Target, an archaemetzincin family Zn-dependent metalloprotease from Candidatus Borrarchaeum sp. (possibly one domain of it): MINLHCKLLIITFDEIDILQKIKRRVKEYLGCDSVDNKTSSYPKARMRFIQLNASDFLPTLVSLKNGYDFVLGIVKADLYLPHLNFVLGVAHPQESVCIISLARLRSSDRQQYIGRAVKEAIHELGHLFGLDHCNDPKCVMRFSNTVTETDFKDDKYCEKCLQLLQK

Starting design, an 84-residue minibinder: QEDISEEEYERLKALIKRIAREAFKERGVELDESEEEDDYDVYASGNSGPASEEDLLFHVNLAHEEGDERDKQMLEELKEYLKQ

Predicted structure:
Amino acid sequence: MINLHCKLLIITFDEIDILQKIKRRVKEYLGCDSVDNKTSSYPKARMRFIQLNASDFLPTLVSLKNGYDFVLGIVKADLYLPHLNFVLGVAHPQESVCIISLARLRSSDRQQYIGRAVKEAIHELGHLFGLDHCNDPKCVMRFSNTVTETDFKDDKYCEKCLQLLQK
Amino acid sequence: QEDISEEEYERLKALIKRIAREAFKERGVELDESEEEDDYDVYASGNSGPASEEDLLFHVNLAHEEGDERDKQMLEELKEYLKQ
Repeated sequence: MINLHCKLLIITFDEIDILQKIKRRVKEYLGCDSVDNKTSSYPKARMRFIQLNASDFLPTLVSLKNGYDFVLGIVKADLYLPHLNFVLGVAHPQESVCIISLARLRSSDRQQYIGRAVKEAIHELGHLFGLDHCNDPKCVMRFSNTVTETDFKDDKYCEKCLQLLQK
Repeated sequence: QEDISEEEYERLKALIKRIAREAFKERGVELDESEEEDDYDVYASGNSGPASEEDLLFHVNLAHEEGDERDKQMLEELKEYLKQ
């Protein structure tokens, strides 16, 4: 549907049993030329209660980017940023890297779990493509405060967001 | 909360934090206790409320999943102690 013709690198910091599902659905929707995956150990990270600071992962993702256009990190640890209770993901458009946490997306329903992870991945990658948050509650670029709001939105950019991608 | 005093709540949080720290250390994760100073210009997706102690059940479940059987026992024992 979308044809970005890009090279995407997925970096996993944990064993992710749904990785191949995420990889396939992201590649198919975005029209990437390639999606590769590699593993990394955790970086040195600040801790708040039991959460790790999300921005501490960004330098590692930048260092691993090499010839890829975008990097998506995936971690199981719960993440935070200062002044936020938790984050589902973080995007750093200047360096074309982003990361998502699966901690809050877990579900005993495997298809729901995969769907949540795919939606969050497409959301953070959307920021790397230049998209802001969208007010359409069904757009994947809608800001979600809760996983229930994630479940409500689609796994696709709305027509307005798609037009912005055509710039 | 009607079931747990504030002191019991704080003790449970301290136990959960200790379990999580040990789990990270056993995995080889180096933890940084430095001040929160990020100058990255990033987009974030997540909960915009203040850091919340009301997430205690979420954190208990997460630590329980990350811990071994000894950690799970310690958490259950603490819950029982705090109910007395």

All structures and binding effects here are computed predictions, not measurements.

The first variant has tyrosine in place of Glu37, glutamine in place of Ala51 and methionine in place of His59. The complex's predicted stability is essentially unchanged, so the starting design remains the incumbent. Met59 keeps histidine's contact with target Ile50 but gives up target Phe49 and Gln51, while Tyr37 adds a backbone hydrogen bond to target Arg46. Gains and losses may cancel.

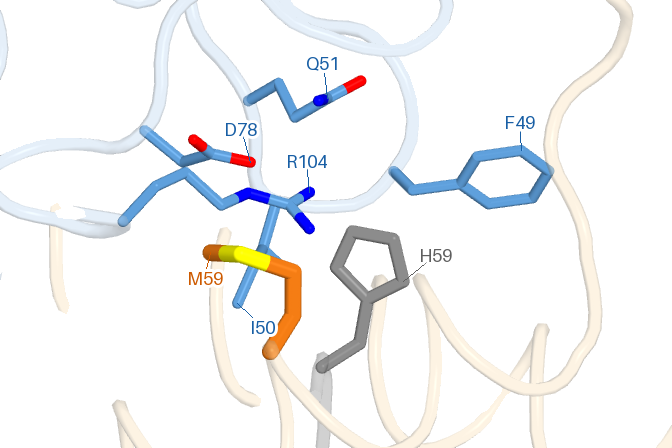
Methionine (orange) in place of His59 (gray), with target residues including Phe49, Ile50 and Gln51 in blue. Here and below, any dashes link polar atoms that lie close in one sampled model; the discussion ignores those that don't recur across predictions.

With valine in place of Arg27, in the first helix, the modelled grip on the target loosens. Arginine forms a salt bridge with target Asp14, and both lies against and hydrogen-bonds to target Tyr42. Valine keeps none of this, presumably because it is short and nonpolar.

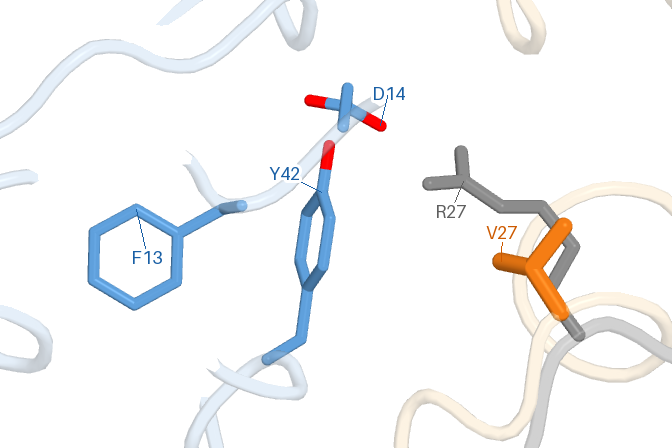
Valine in place of Arg27, with target Phe13, Asp14 and Tyr42.

A variant with valine in place of Leu31, proline in place of Asn47 and leucine in place of His59 is predicted to bind more strongly, and becomes the incumbent. Val31 still meets target Met47, and Leu59 retains target Phe49 and Gln51. Pro47 keeps the backbone hydrogen bond with target Asn85 and rests on target Phe86 and Asn145. Proline may stiffen the loop usefully, but no single mutation can be credited.

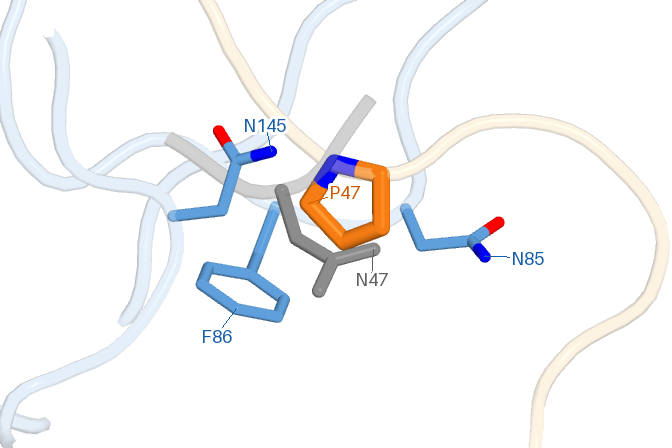
Proline in place of Asn47, with target Asn85, Phe86 and Asn145.

With valine in place of Pro50, computed binding is far worse than the incumbent's. Proline only grazes target Asn85, whereas valine makes a backbone hydrogen bond to it. However, binder Gly49 loses its own bond to that residue, and binder Asp55 leaves target Phe86. The proline probably matters by shaping the loop.

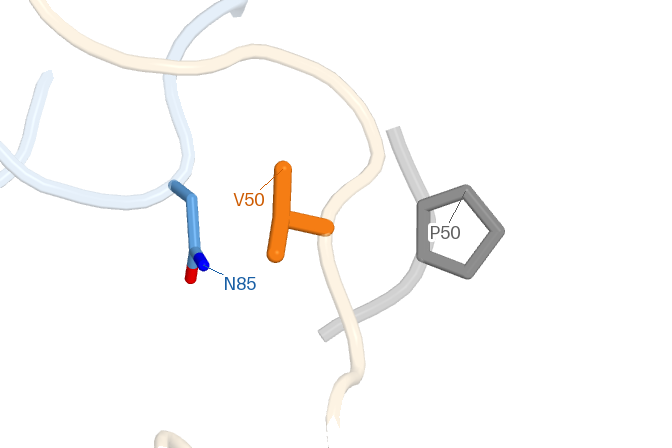
Valine in place of Pro50, with target Asn85 and the old binder overlaid on the new pose.

With glycine in place of Leu62, predicted binding trails the incumbent's by a wide margin. Leucine reaches from the second helix to target Ile50, while glycine merely brushes target Arg106. The likely costs are a lost hydrophobic contact and a less stable helix.

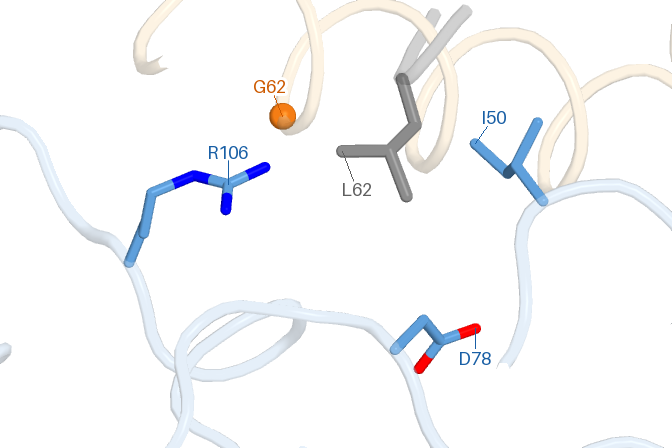
Glycine in place of Leu62, with target Ile50, Asp78 and Arg106.

Together, tryptophan in place of Arg21, tyrosine in place of Glu30 and arginine in place of Gly46 are predicted to destabilize the complex greatly. In the incumbent, Glu30 makes a salt bridge with target Lys44 and a backbone hydrogen bond with target Ala45, while the other two positions hardly engage. The variant cannot be placed reliably on the target, so its contacts cannot show which mutation is responsible.

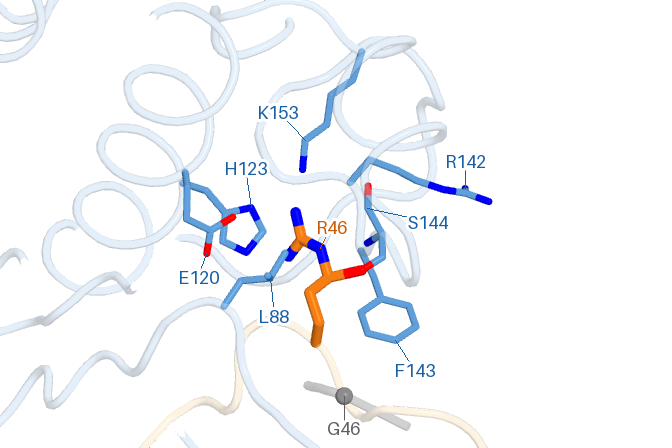
Arginine in place of Gly46, with target residues including Glu120, His123 and Phe143.

With leucine in place of Glu65, the computed grip loosens sharply. This second-helix glutamate pairs with target Arg106, whereas leucine finds no lasting partner. Losing the salt bridge is the simplest explanation, though several loop contacts also disappear.

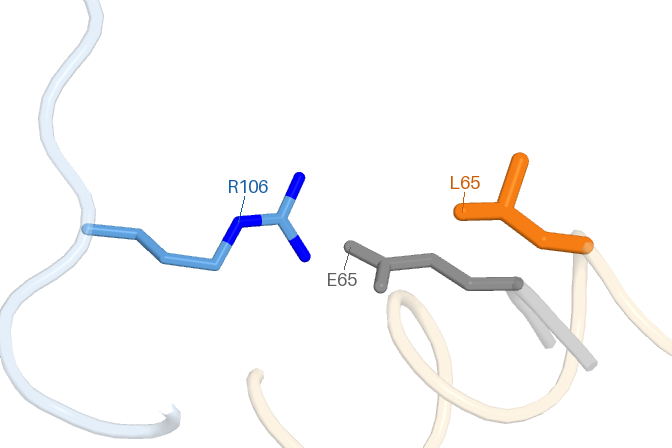
Leucine in place of Glu65, with target Arg106.

A variant with only tyrosine in place of Glu30 is expected to bind far less strongly. Again no reliable bound arrangement emerges, so this mutation suffices for the kind of damage seen in the earlier combination. Tyrosine cannot form the salt bridge to target Lys44, and its bulky ring may also fit poorly.

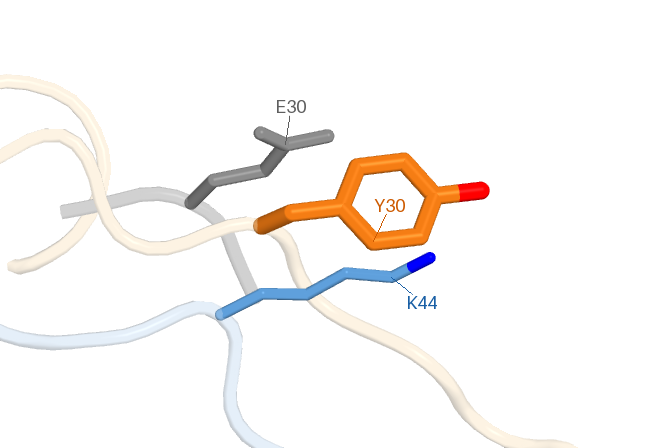
Tyrosine in place of Glu30, with target Lys44.

With glutamate in place of Lys13, predicted binding is better than the incumbent's, and the mutation is carried forward. Both side chains lean from the first helix onto target Phe49, so the contacts do not explain the gain. A negative charge may better suit this stretch of the target, which includes Arg46 and Arg48.

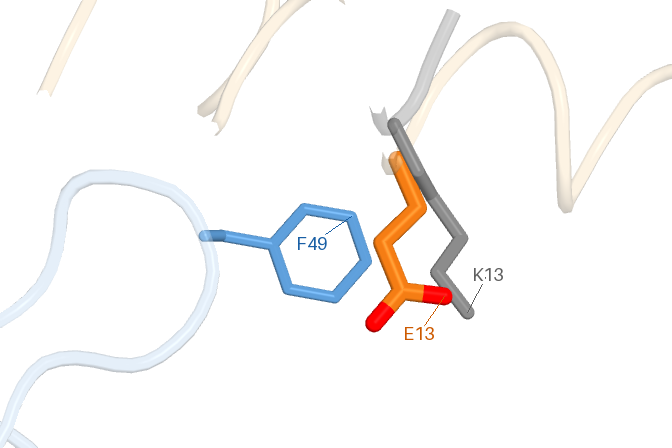
Glutamate in place of Lys13, with target Phe49.

The next variant has alanine in place of Glu13, alanine in place of Tyr40 and isoleucine in place of Val42. Its modelled binding trails the incumbent's. Ala13 still touches target Phe49, but Ala40 abandons the patch that tyrosine covers: target Ser55, Leu58, Pro59 and His92. Ile42 trades target Ala91 and His92 for Ser55, Leu58 and Val90. It may be an incomplete substitute for the ring, though the effects are not separated.

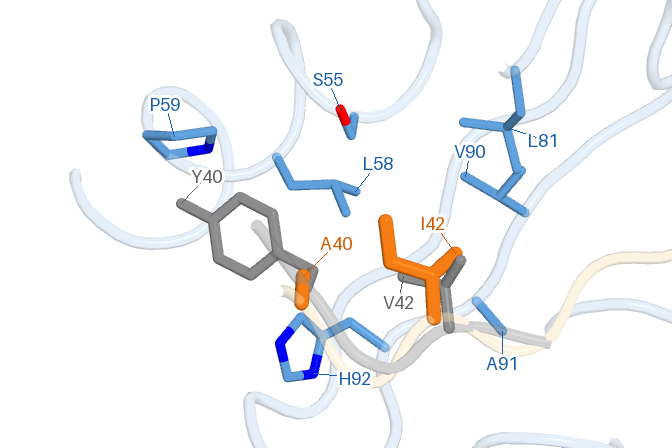
Isoleucine in place of Val42 and alanine in place of Tyr40, with target residues including Ser55, Leu58, Val90 and His92.

Combining phenylalanine in place of Tyr9, lysine in place of Glu13 and glutamine in place of Leu59 strongly destabilizes the modelled complex. Binder positions 9 and 59 both let go of target Phe49, with Gln59 lying against target Ile50 and Gln51. Binder Asp55 also comes close to the like-charged target Asp78. Poorer coverage of the phenylalanine plausibly adds to the cost of reverting position 13.

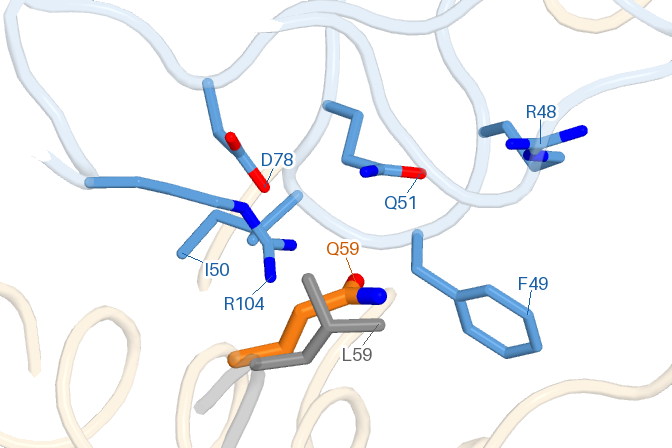
Glutamine in place of Leu59, with target residues including Phe49, Ile50 and Gln51.

With lysine in place of Glu36, the predicted grip neither tightens nor loosens appreciably, and the incumbent stays. Glutamate hydrogen-bonds to target Asn53 and Tyr80 and sits against target Arg46, Tyr80 and Pro82. Lysine makes just a backbone hydrogen bond to that arginine, suggesting that the glutamate's contacts bring little net benefit.

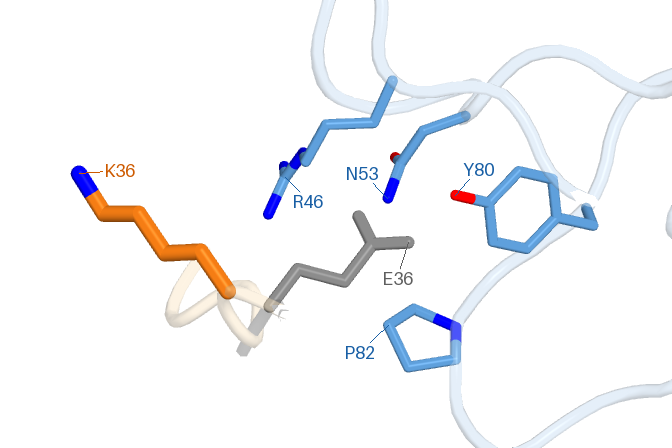
Lysine in place of Glu36, with target Arg46, Asn53, Tyr80 and Pro82.

The variant with methionine in place of Ala51 is predicted to bind more strongly, and takes over as incumbent. Alanine scarcely reaches target Asn85, while methionine settles against both it and target Phe49. The long, flexible, nonpolar side chain probably helps bury a ring that the binder's helices already flank.

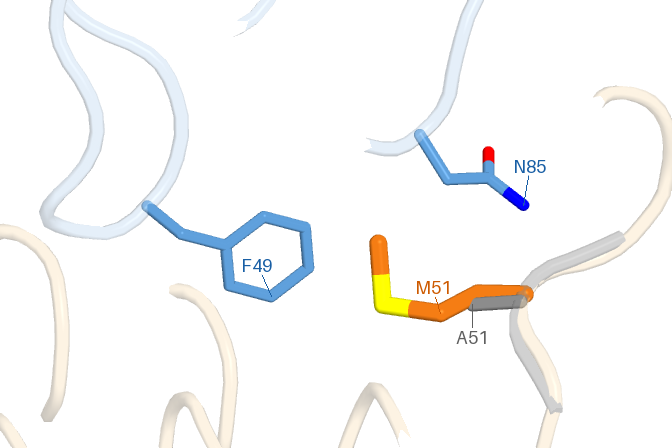
Methionine in place of Ala51, with target Phe49 and Asn85.

With tyrosine in place of Ser45, computed binding is on par with the incumbent's, and the mutation is not kept. Serine only skims the surface, whereas tyrosine lies against target His123, His133, Phe143 and Ser144. The contacts do not explain why this added packing brings no gain.

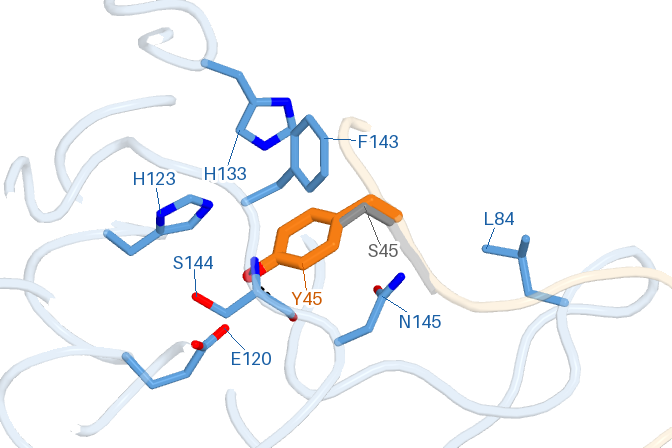
Tyrosine in place of Ser45, with target residues including His123, His133 and Phe143.

With leucine in place of Phe24, isoleucine in place of Glu30 and proline in place of Ala44, predicted binding falls behind the incumbent's. Phenylalanine covers target Met47, Ile50 and Leu52, a patch the smaller leucine hardly reaches. Ile30 keeps the backbone bond to target Ala45 and still touches target Lys44, but without the salt bridge. Pro44 exchanges target Val90 for Leu81 and Leu84. The lost ring and lost charge are both plausible causes.

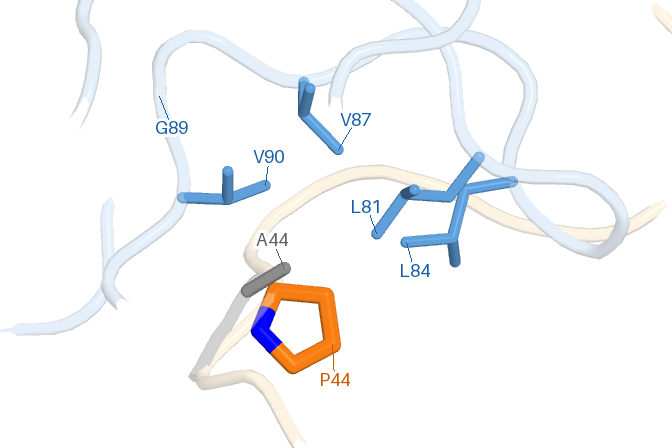
Proline in place of Ala44, with target residues including Leu81, Leu84 and Val90.

Leucine in place of Pro47, glycine in place of Val60 and glutamine in place of Arg70 together destabilize the predicted complex. Leu47 keeps the backbone bond with target Asn85 but loses proline's contact with target Phe86. Binder positions 60 and 70 have no stable contact before or after, although glycine could weaken the second helix, so the cause is uncertain.

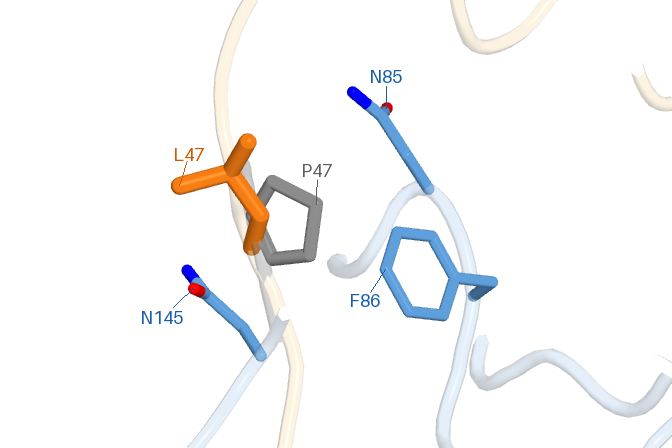
Leucine in place of Pro47, with target Asn85, Phe86 and Asn145.

With isoleucine in place of Leu56, the modelled grip is about the same, and the incumbent stands. Leucine only grazes target Phe49 and isoleucine makes no persistent contact, so this conservative swap probably has little to disturb.

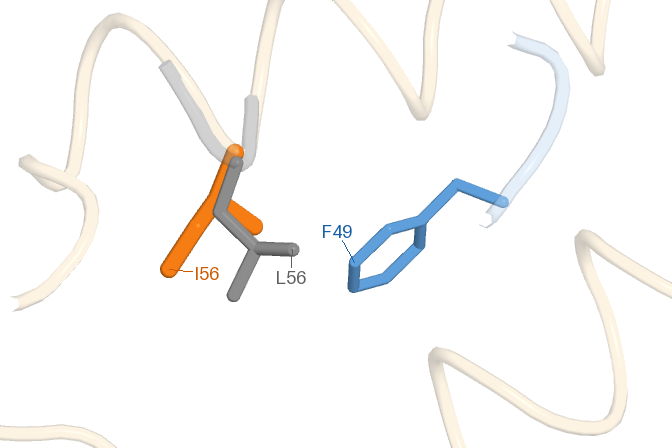
Isoleucine in place of Leu56, with target Phe49.

The best design overall carries the new residues Glu13, Val31, Pro47, Met51 and Leu59. It is predicted to bind far better than the start, with a confidently modelled interface.

Final design: QEDISEEEYERLEALIKRIAREAFKERGVEVDESEEEDDYDVYASGPSGPMSEEDLLFLVNLAHEEGDERDKQMLEELKEYLKQ

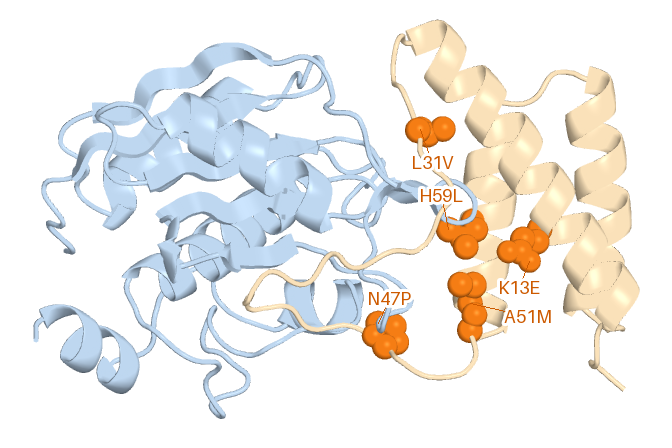
The whole final complex, with the target pale blue, the binder pale orange and side chains that differ from the start as orange spheres.

Against this target, the predictions favor nonpolar cover for its Met47, Phe49, Ile50 and Leu52. Binder Tyr9, Ile16, Ala20, Phe24, Val31, Met51, Leu59 and Leu62 supply it, and single mutations support a long hydrophobic side chain at 51 and leucine at 62. Around that patch they favor complementary charges: binder Arg27, Glu30 and Glu65 face target Asp14, Lys44 and Arg106, respectively. Glutamate is also preferred to lysine at binder position 13.

In the binder's long loop, the favored design has an aromatic ring at 40, prolines at 47 and 50, and backbone hydrogen bonds to target Ala45, Met47, Asn85 and Ala91. Among those side chains, only Pro50 is tested alone. The predictions argue against removing the salt bridges, shrinking the hydrophobic anchors or replacing Pro50, while the substitutions tried at binder positions 36, 45 and 56 make little difference.